Interviewer: The target is a PEP-CTERM sorting domain-containing protein from Massilia: MGFASTAHSQVTNHTATMSGPNEAPPNSSPGTGAATLLINENFNEIRLQVDFTGLTAPTVAAHIHCCTPPPGTAPAATPLPAFPDFPLGVTSGSYDMTFDLLSPGTYNPAFIEAAGGTVALAATELVEGIRAGEAYFNIHTSAYPAGEIRGFLVAAPIPEPATYAMWGLGLVALAGAGRWRQRSSYKAARPA

The starting design is a 64-residue minibinder: SQQEQRERDKRFILAFGLILPALFKKVVDAIEEGAPESQIRSDTQEFIDDYNTFIFLVKRYLAQ

Modelled complex:
């Protein structure tokens, strides 16, 4: 009872912790960052969320590189010099963007060529590479133009939907309200 | 707008002015240190990709 849709419907999440010691070659940058990448093959989408801080100089480029096992290097899979609207000229920032896996603009054109010359092949190569732990996020700055911080994307739990986050906030509020009722009972000797 | 794109392209061209020499040096250093062939090929390809993007942007900047 095989399902072709099973292979094409997979949703997976990945995170990277970026640092200077993870660079090739390693460096002593105090900068740090985190990237989260959610692959949703049902809609041919990747959602990329990045936060970074403490960089030694302004950002000049940022990419995902694929494909190599750690601690190797690979060429950029994504557009040069940076993702659309990625914060450049800053030492800290955040980014949240969803990309169409079937858009040629999602990729470095050389990555499409290396994958076999079609967007569909590039999408396969990138998705397989990320799921294999063979892709890394890299941020370049004017102090480290070949790369200041990087981290490999590794499998991670799928983030809870906003609904579950709201349920969690509701449970905290309910627990706090219970504490307030308990305090109000103690204060009910006098409060309104 | 055409003017906003021209200004973005200029900023990117200037960024490649910093990036390209560093990537070139990275390749030369990898060879000098006897790095694995796969790393040298990968670092070389990264330089080539950045160089080609730089040339594309310069051509587009001049066409405006």
């Amino acid at each position: 009872m095989g399902f072709a849709s099973t292979a094409h419907s997979q949703v997976t999440n990945h995170t990277a912790t970026m640092s200077g010691p993870n660079e090739a070659p390693p460096n002593s940058s105090p900068g740090t960052g985190a990237a989260t990448l959610l692959i949703n093959e049902n809609f041919n989408e990747i959602r990329l969320q990045v936060d970074f801080t403490g960089l030694t100089a302004p950002t000049v480029a940022a990419h995902i590189h694929c494909c190599t096992p750690p601690p190797g290097t690979a060429p950029a899979a994504t557009p040069l010099p940076a993702f659309p609207d990625f914060p450049l000229g800053v030492t800290s920032g955040s980014y949240d963007m969803t990309f169409d896996l079937l858009s040629p603009g999602t990729y470095n054109p050389a990555f499409i060529e290396a994958a076999g010359g079609t967007v569909a092949l590039a999408a396969t190569e990138l998705v397989e590479g990320i799921r294999a732990g063979e892709a890394y996020f890299n941020i370049h700055t004017s102090a480290y133009p070949a790369g200041e911080i990087r981290g490999f994307l590794v499998a991670a739990p799928i983030p809870e939907p906003a609904t579950y986050a709201m349920w969690g906030l509701g449970l905290v509020a309910l627990a706090g309200a219970g504490r307030w009722r308990q305090r109000s009972s103690y204060k009910a000797a006098r409060p309104a | 707008s055409q003017q906003e794109q021209r200004e973005r392209d200029k900023r990117f061209i200037l960024a490649f002015g910093l990036i390209l020499p560093a990537l070139f040096k990275k390749v030369v250093d990898a060879i000098e240190e006897g790095a694995p062939e796969s790393q040298i090929r990968s670092d070389t390809q990264e330089f080539i990709d950045d160089y080609n993007t730089f040339i594309f942007l310069v051509k587009r900047y001049l066409a405006q």

Where do they meet?

Designer: Mostly on target loops. Binder helix 1 lies against the target's Leu80, Pro81, Pro145 and Ala146, plus Val60 on a strand. Helix 2 reaches target Thr73 to Pro75, Leu80 and Asn108. None of these binders has been made or tested; structures and binding effects are predictions.

Interviewer: With that design as the template, what do the binder substitutions A22G and D43E do?

Designer: Ala22 rests on target Pro145 and Ala146, and Asp43 hydrogen-bonds to target Thr73. Predicted affinity decreases sharply, and the variant has no reliable placement. Glycine removes a methyl and may loosen the helix, while glutamate may overreach the threonine.

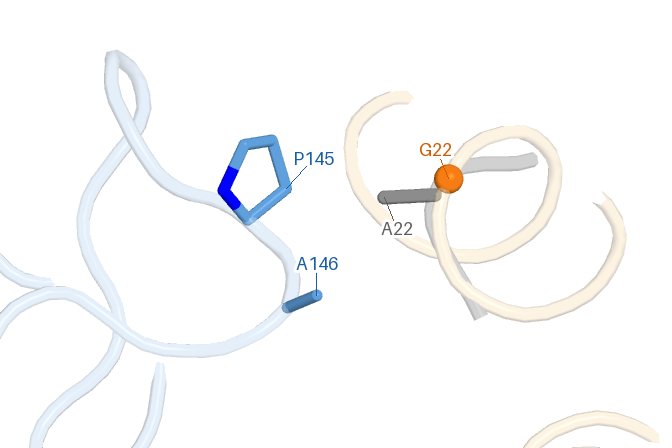
A22G overlaid on the template's pose near target Pro145 and Ala146, with the old residue gray, the new orange and the target blue. Here and below, any dashes link polar atoms that lie close in one sampled model; the text follows the consensus of the predictions, so the two can differ.

Interviewer: What about A22M with D50E?

Designer: Ala22 sits against the target's Pro145 loop, and Asp50 only grazes target Leu80. There is a large decrease in predicted affinity. No convincing complex emerges, perhaps because methionine crowds that loop.

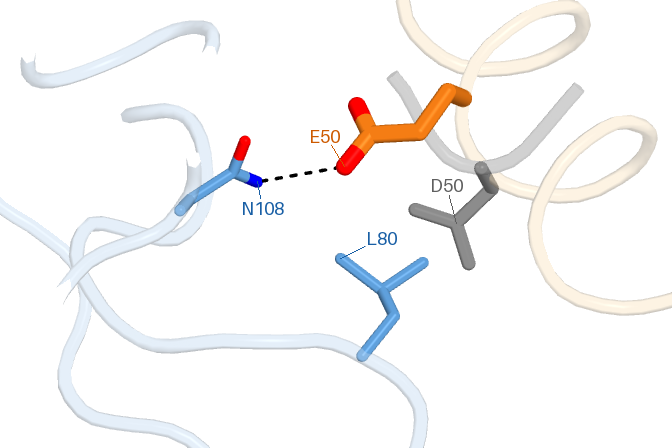
D50E beside target Leu80 and Asn108.

Interviewer: And E46Q with D49K?

Designer: Glu46 brushes target His65, Ala74, Pro75 and His140, while Asp49 hydrogen-bonds to target Asn108. Predicted affinity decreases steeply, leaving the pose uncertain. Lysine cannot accept a hydrogen bond as aspartate does, though losing two negative charges could also matter.

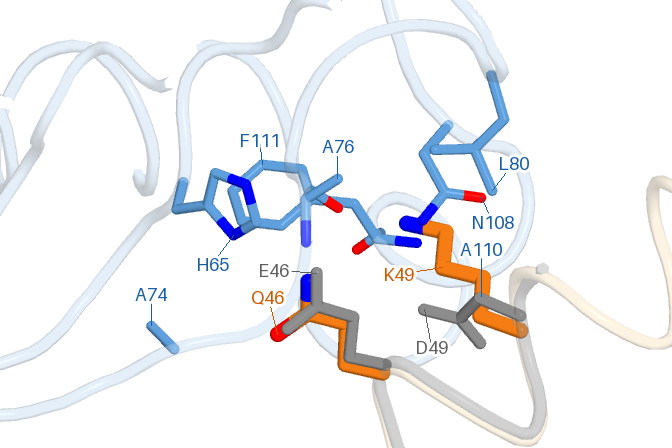
D49K and E46Q overlaid on the template's pose near target His65, Leu80 and Asn108.

Interviewer: How do A15T and Q45S fare?

Designer: Ala15 just reaches target Val60, and Gln45 lies against target Pro75. The pair greatly decreases predicted affinity. Yet Thr15 packs against that valine and Ser45 keeps the proline, so the contacts don't explain it.

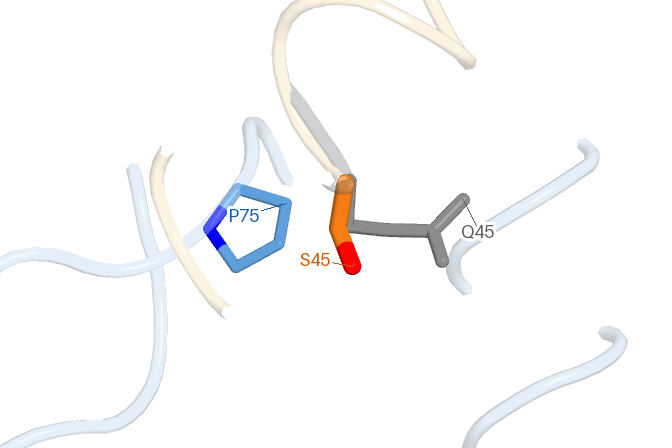
Q45S beside target Pro75.

Interviewer: What happens with Q39E and D43L?

Designer: Both positions face target Thr73, Gln39 lightly and Asp43 through a hydrogen bond. Predicted affinity decreases markedly, with no dependable pose. Leucine's side chain cannot make that bond, which may contribute.

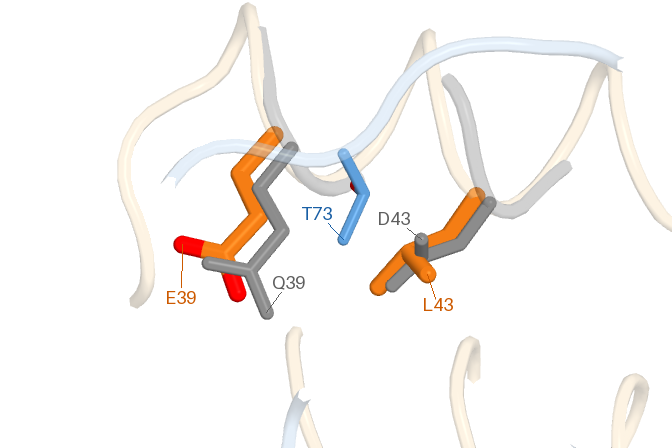
D43L and Q39E near target Thr73.

Interviewer: And F12M with F16E?

Designer: Phe12 covers target Pro81 and Leu88, and Phe16 covers target Leu80 and Pro81. Predicted affinity decreases. Met12 keeps only the proline, and Glu16 scarcely reaches either former partner. This nonpolar patch probably prefers broad rings to a flexible chain and a charge.

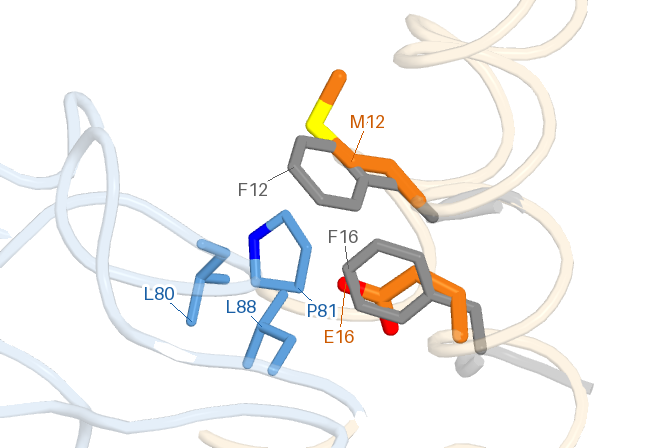
F12M and F16E with target Leu80, Pro81 and Leu88.

Interviewer: What about F16M with S42T?

Designer: Phe16 lies on that same patch, while Ser42 hydrogen-bonds to target Thr73 and the backbone of Thr73 and Ala74. Here predicted affinity decreases greatly. Met16 finds no stable contact, and Thr42 loses the Ala74 bond. Binder Phe12 also leaves target Leu88, and Asp49 loses its bond to target Asn108, suggesting a wider disturbance.

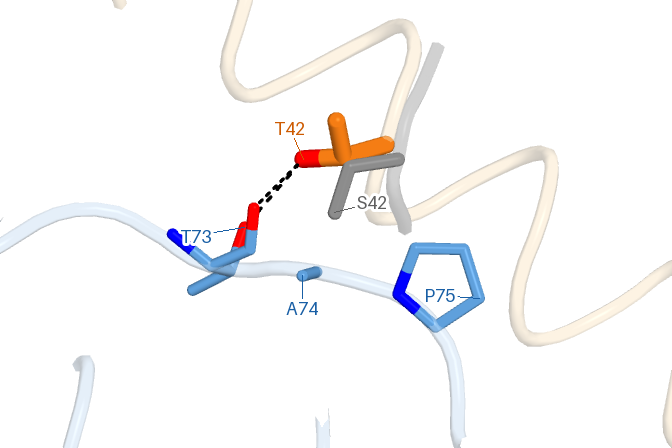
S42T beside target Thr73, Ala74 and Pro75.

Interviewer: What do A15W and A22Y do?

Designer: Ala15 skims target Val60, and Ala22 nestles against target Pro145 and Ala146. A steep decrease in predicted affinity follows, without a credible pose. There may be too little room for one or both rings.

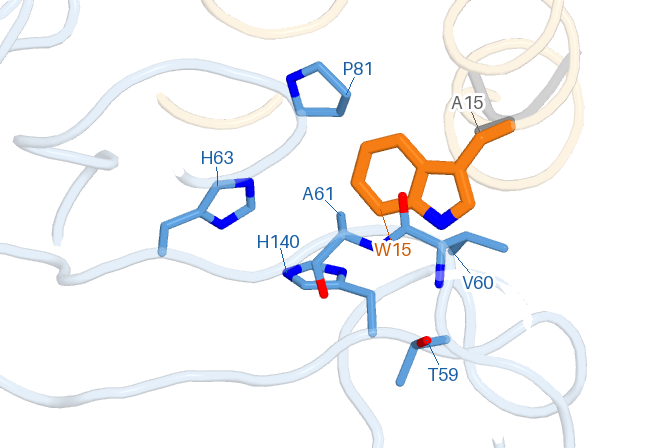
A15W overlaid on the template's pose near target Val60, Pro81 and His140.

Interviewer: And F16L with L23Y?

Designer: Phe16 contacts target Leu80 and Pro81, and Leu23 contacts target Ala146. Predicted affinity decreases sharply. Leu16 keeps only the proline, although Tyr23 adds packing on target His140 and a hydrogen bond to the Ala146 backbone. Binder Ala15 and Ser42 gain packing too. Losing the ring at 16 may outweigh these additions.

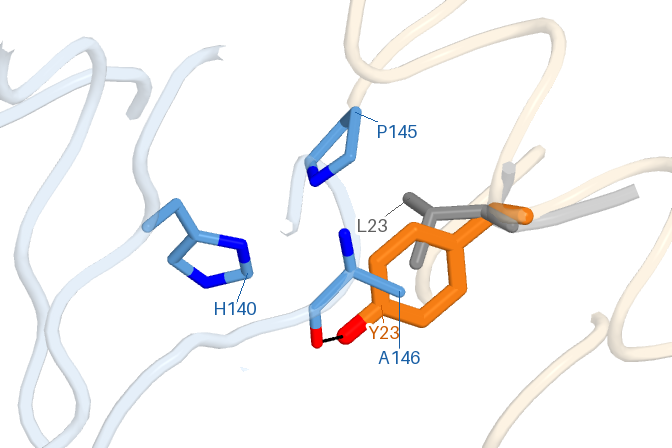
L23Y with target His140, Pro145 and Ala146.

Interviewer: How about F16Y with T53V?

Designer: Phe16 again starts on target Leu80 and Pro81, with Thr53 on that leucine. Predicted affinity increases, and this variant becomes the template. Tyr16 rests on the proline, Val53 spans both residues, and binder Phe12 gains target Ala82. Keeping a ring while trading threonine's hydroxyl for a methyl plausibly suits this nonpolar surface, though neither substitution can be credited alone.

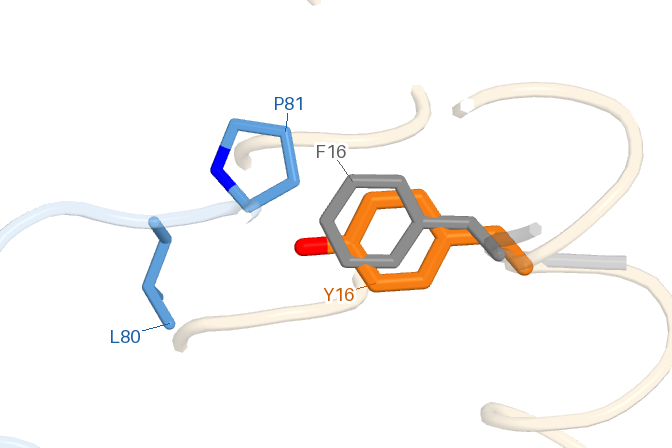
F16Y beside target Leu80 and Pro81.

Interviewer: What happens with E46M and V53A?

Designer: Glu46 lightly meets target His65, Ala74, Pro75 and His140, and Val53 spans target Leu80 and Pro81. Predicted affinity is essentially unchanged, so the template stays. Met46 settles against target His65 and Thr73 to Pro75, while Ala53 loses target Pro81. A gain and a loss may cancel.

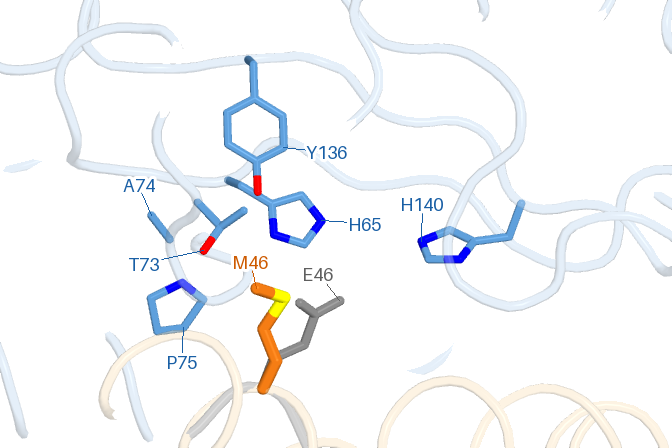
E46M among target His65, Thr73, Ala74 and Pro75.

Interviewer: And R11G with S42N?

Designer: Arg11 has no lasting target contact, and Ser42 now hydrogen-bonds to target Thr73's backbone and side chain. The pair increases predicted affinity, and both substitutions join the template. Gly11 also lacks a stable contact. Asn42 keeps the backbone bond and lies along target Thr73, Ala74 and Pro75. That fuller fit may help, but an effect of glycine cannot be excluded.

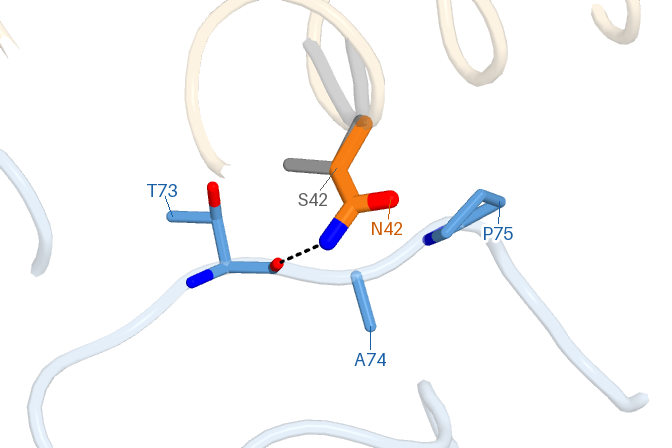
S42N beside target Thr73, Ala74 and Pro75.

Interviewer: What do A15S and D50L do?

Designer: In this template, Ala15 presses against target Val60, and Asp50 against target Leu80. Predicted affinity decreases greatly, and the placement is unresolved. A hydroxyl may be unwelcome beside valine, or position 50 may need aspartate's short, polar side chain.

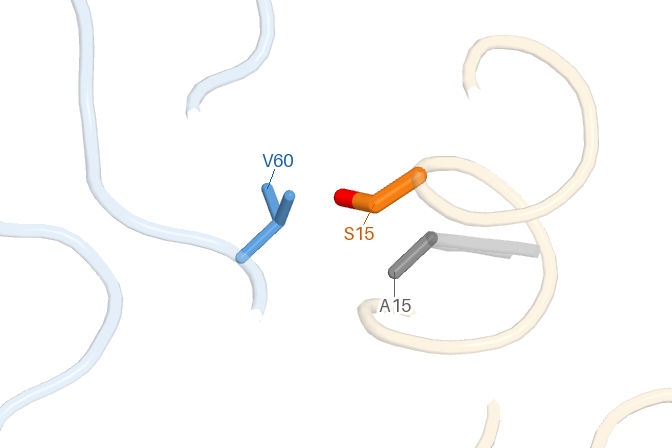
A15S beside target Val60.

Interviewer: How do F12Q and N42A fare?

Designer: Phe12 covers target Pro81, Ala82 and Leu88, while Asn42 holds the target's Thr73 loop. The decrease in predicted affinity is large. Gln12 retains only target Pro81, and Ala42 only target Ala74, without a hydrogen bond. Binder Ile19, Asp50 and Val53 also lose contacts, so both helices probably sit less snugly.

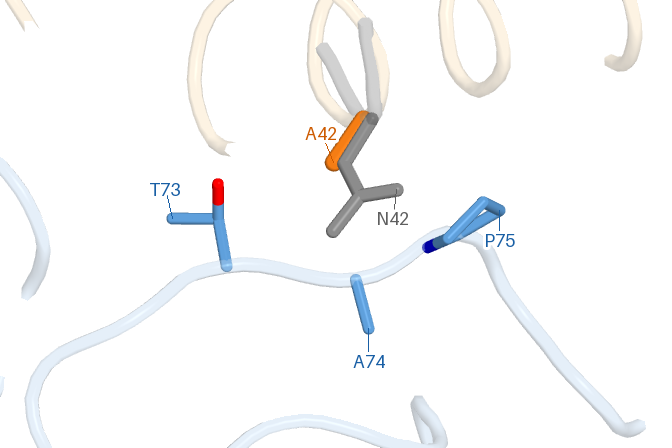
N42A beside target Thr73, Ala74 and Pro75.

Interviewer: What about A22M with D49M?

Designer: Ala22 meets target Pro145 and Ala146, and Asp49 bonds to target Asn108. Predicted affinity decreases steeply, with no trustworthy pose. Crowding at 22 and loss of the polar partner at 49 are both plausible causes.

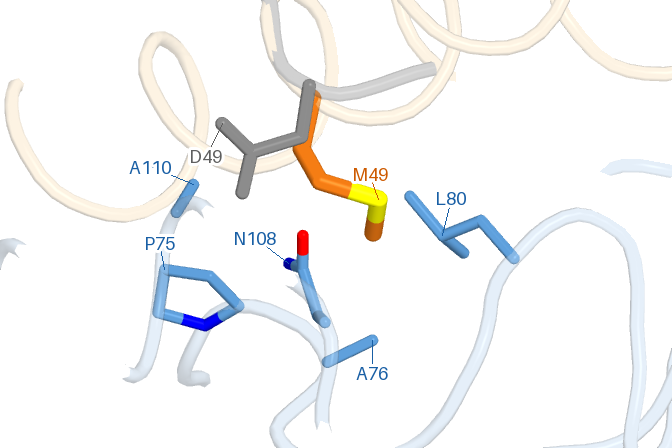
D49M overlaid on the template's pose near target Leu80, Asn108 and Ala110.

Interviewer: And A22Q with E46F?

Designer: Ala22 abuts the target's Pro145 loop, and Glu46 skirts target His65, Ala74, Pro75 and His140. This pair sharply decreases predicted affinity and leaves the binding mode unclear. Every variant replacing Ala22 behaves this way, suggesting an alanine-sized space, although each carries a second substitution.

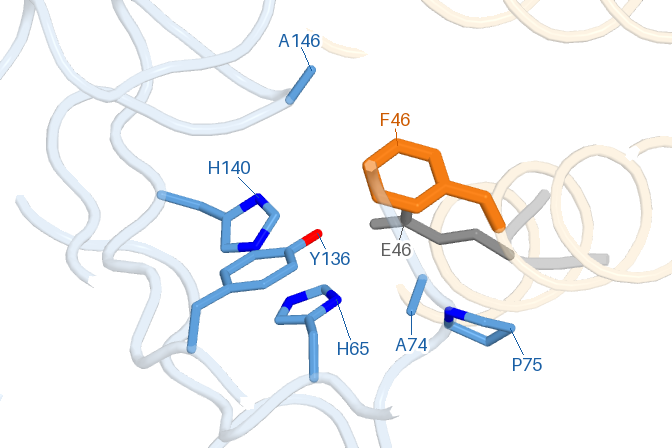
E46F among target His65, Pro75, Tyr136 and His140.

Interviewer: What happens with Y16L and N42S?

Designer: Tyr16 rests on target Pro81, and Asn42 lines target Thr73 to Pro75. Predicted affinity decreases markedly. Ser42 recovers its original hydrogen bonds but lacks asparagine's packing, and Leu16 merely brushes target Leu80. Binder Asp49 gains target Ala110, but Phe12 loses target Ala82 and Leu88, and Ala15 loses target Val60. The ring at 16 may help seat its neighbors.

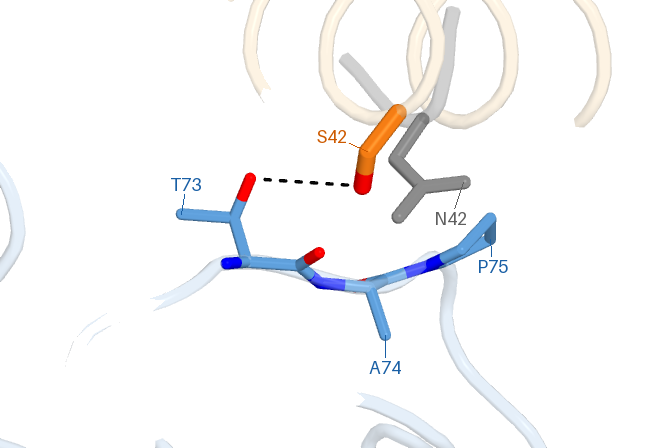
N42S beside target Thr73, Ala74 and Pro75.

Interviewer: Which design comes out best overall?

Designer: The one carrying R11G, F16Y, S42N and T53V. Its interface is confidently modelled, and its predicted affinity is far above the start's: SQQEQRERDKGFILAYGLILPALFKKVVDAIEEGAPESQIRNDTQEFIDDYNVFIFLVKRYLAQ

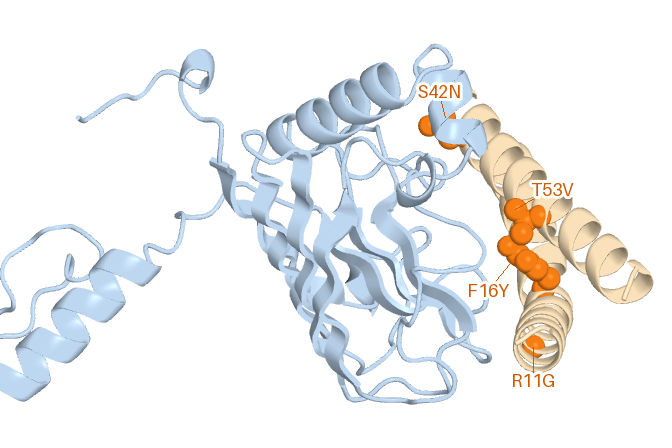
The final complex, with the target pale blue, the binder pale orange and the side chains changed from the start as orange spheres.

Interviewer: So what does this target want from a binder?

Designer: The predictions favor aromatic rings at binder positions 12 and 16, with valine at 53, over the nonpolar patch around target Pro81. They favor alanine at 15 and 22, facing target Val60 and Pro145. Binder Leu18, Ile19 and Leu23 add nonpolar packing, and Lys26 bonds to the backbone of target Ala24, though of these four only position 23 is varied.

On helix 2, they favor polar side chains that fit the target's loops: Asn42 and Asp43 at target Thr73, Gln45 on target Pro75, Asp49 at target Asn108 and Asp50 against target Leu80. They argue against resizing Ala22, making Ala15 bulky or polar, removing either ring, or replacing those aspartates. Since the substitutions come in pairs, each single-position preference remains an inference.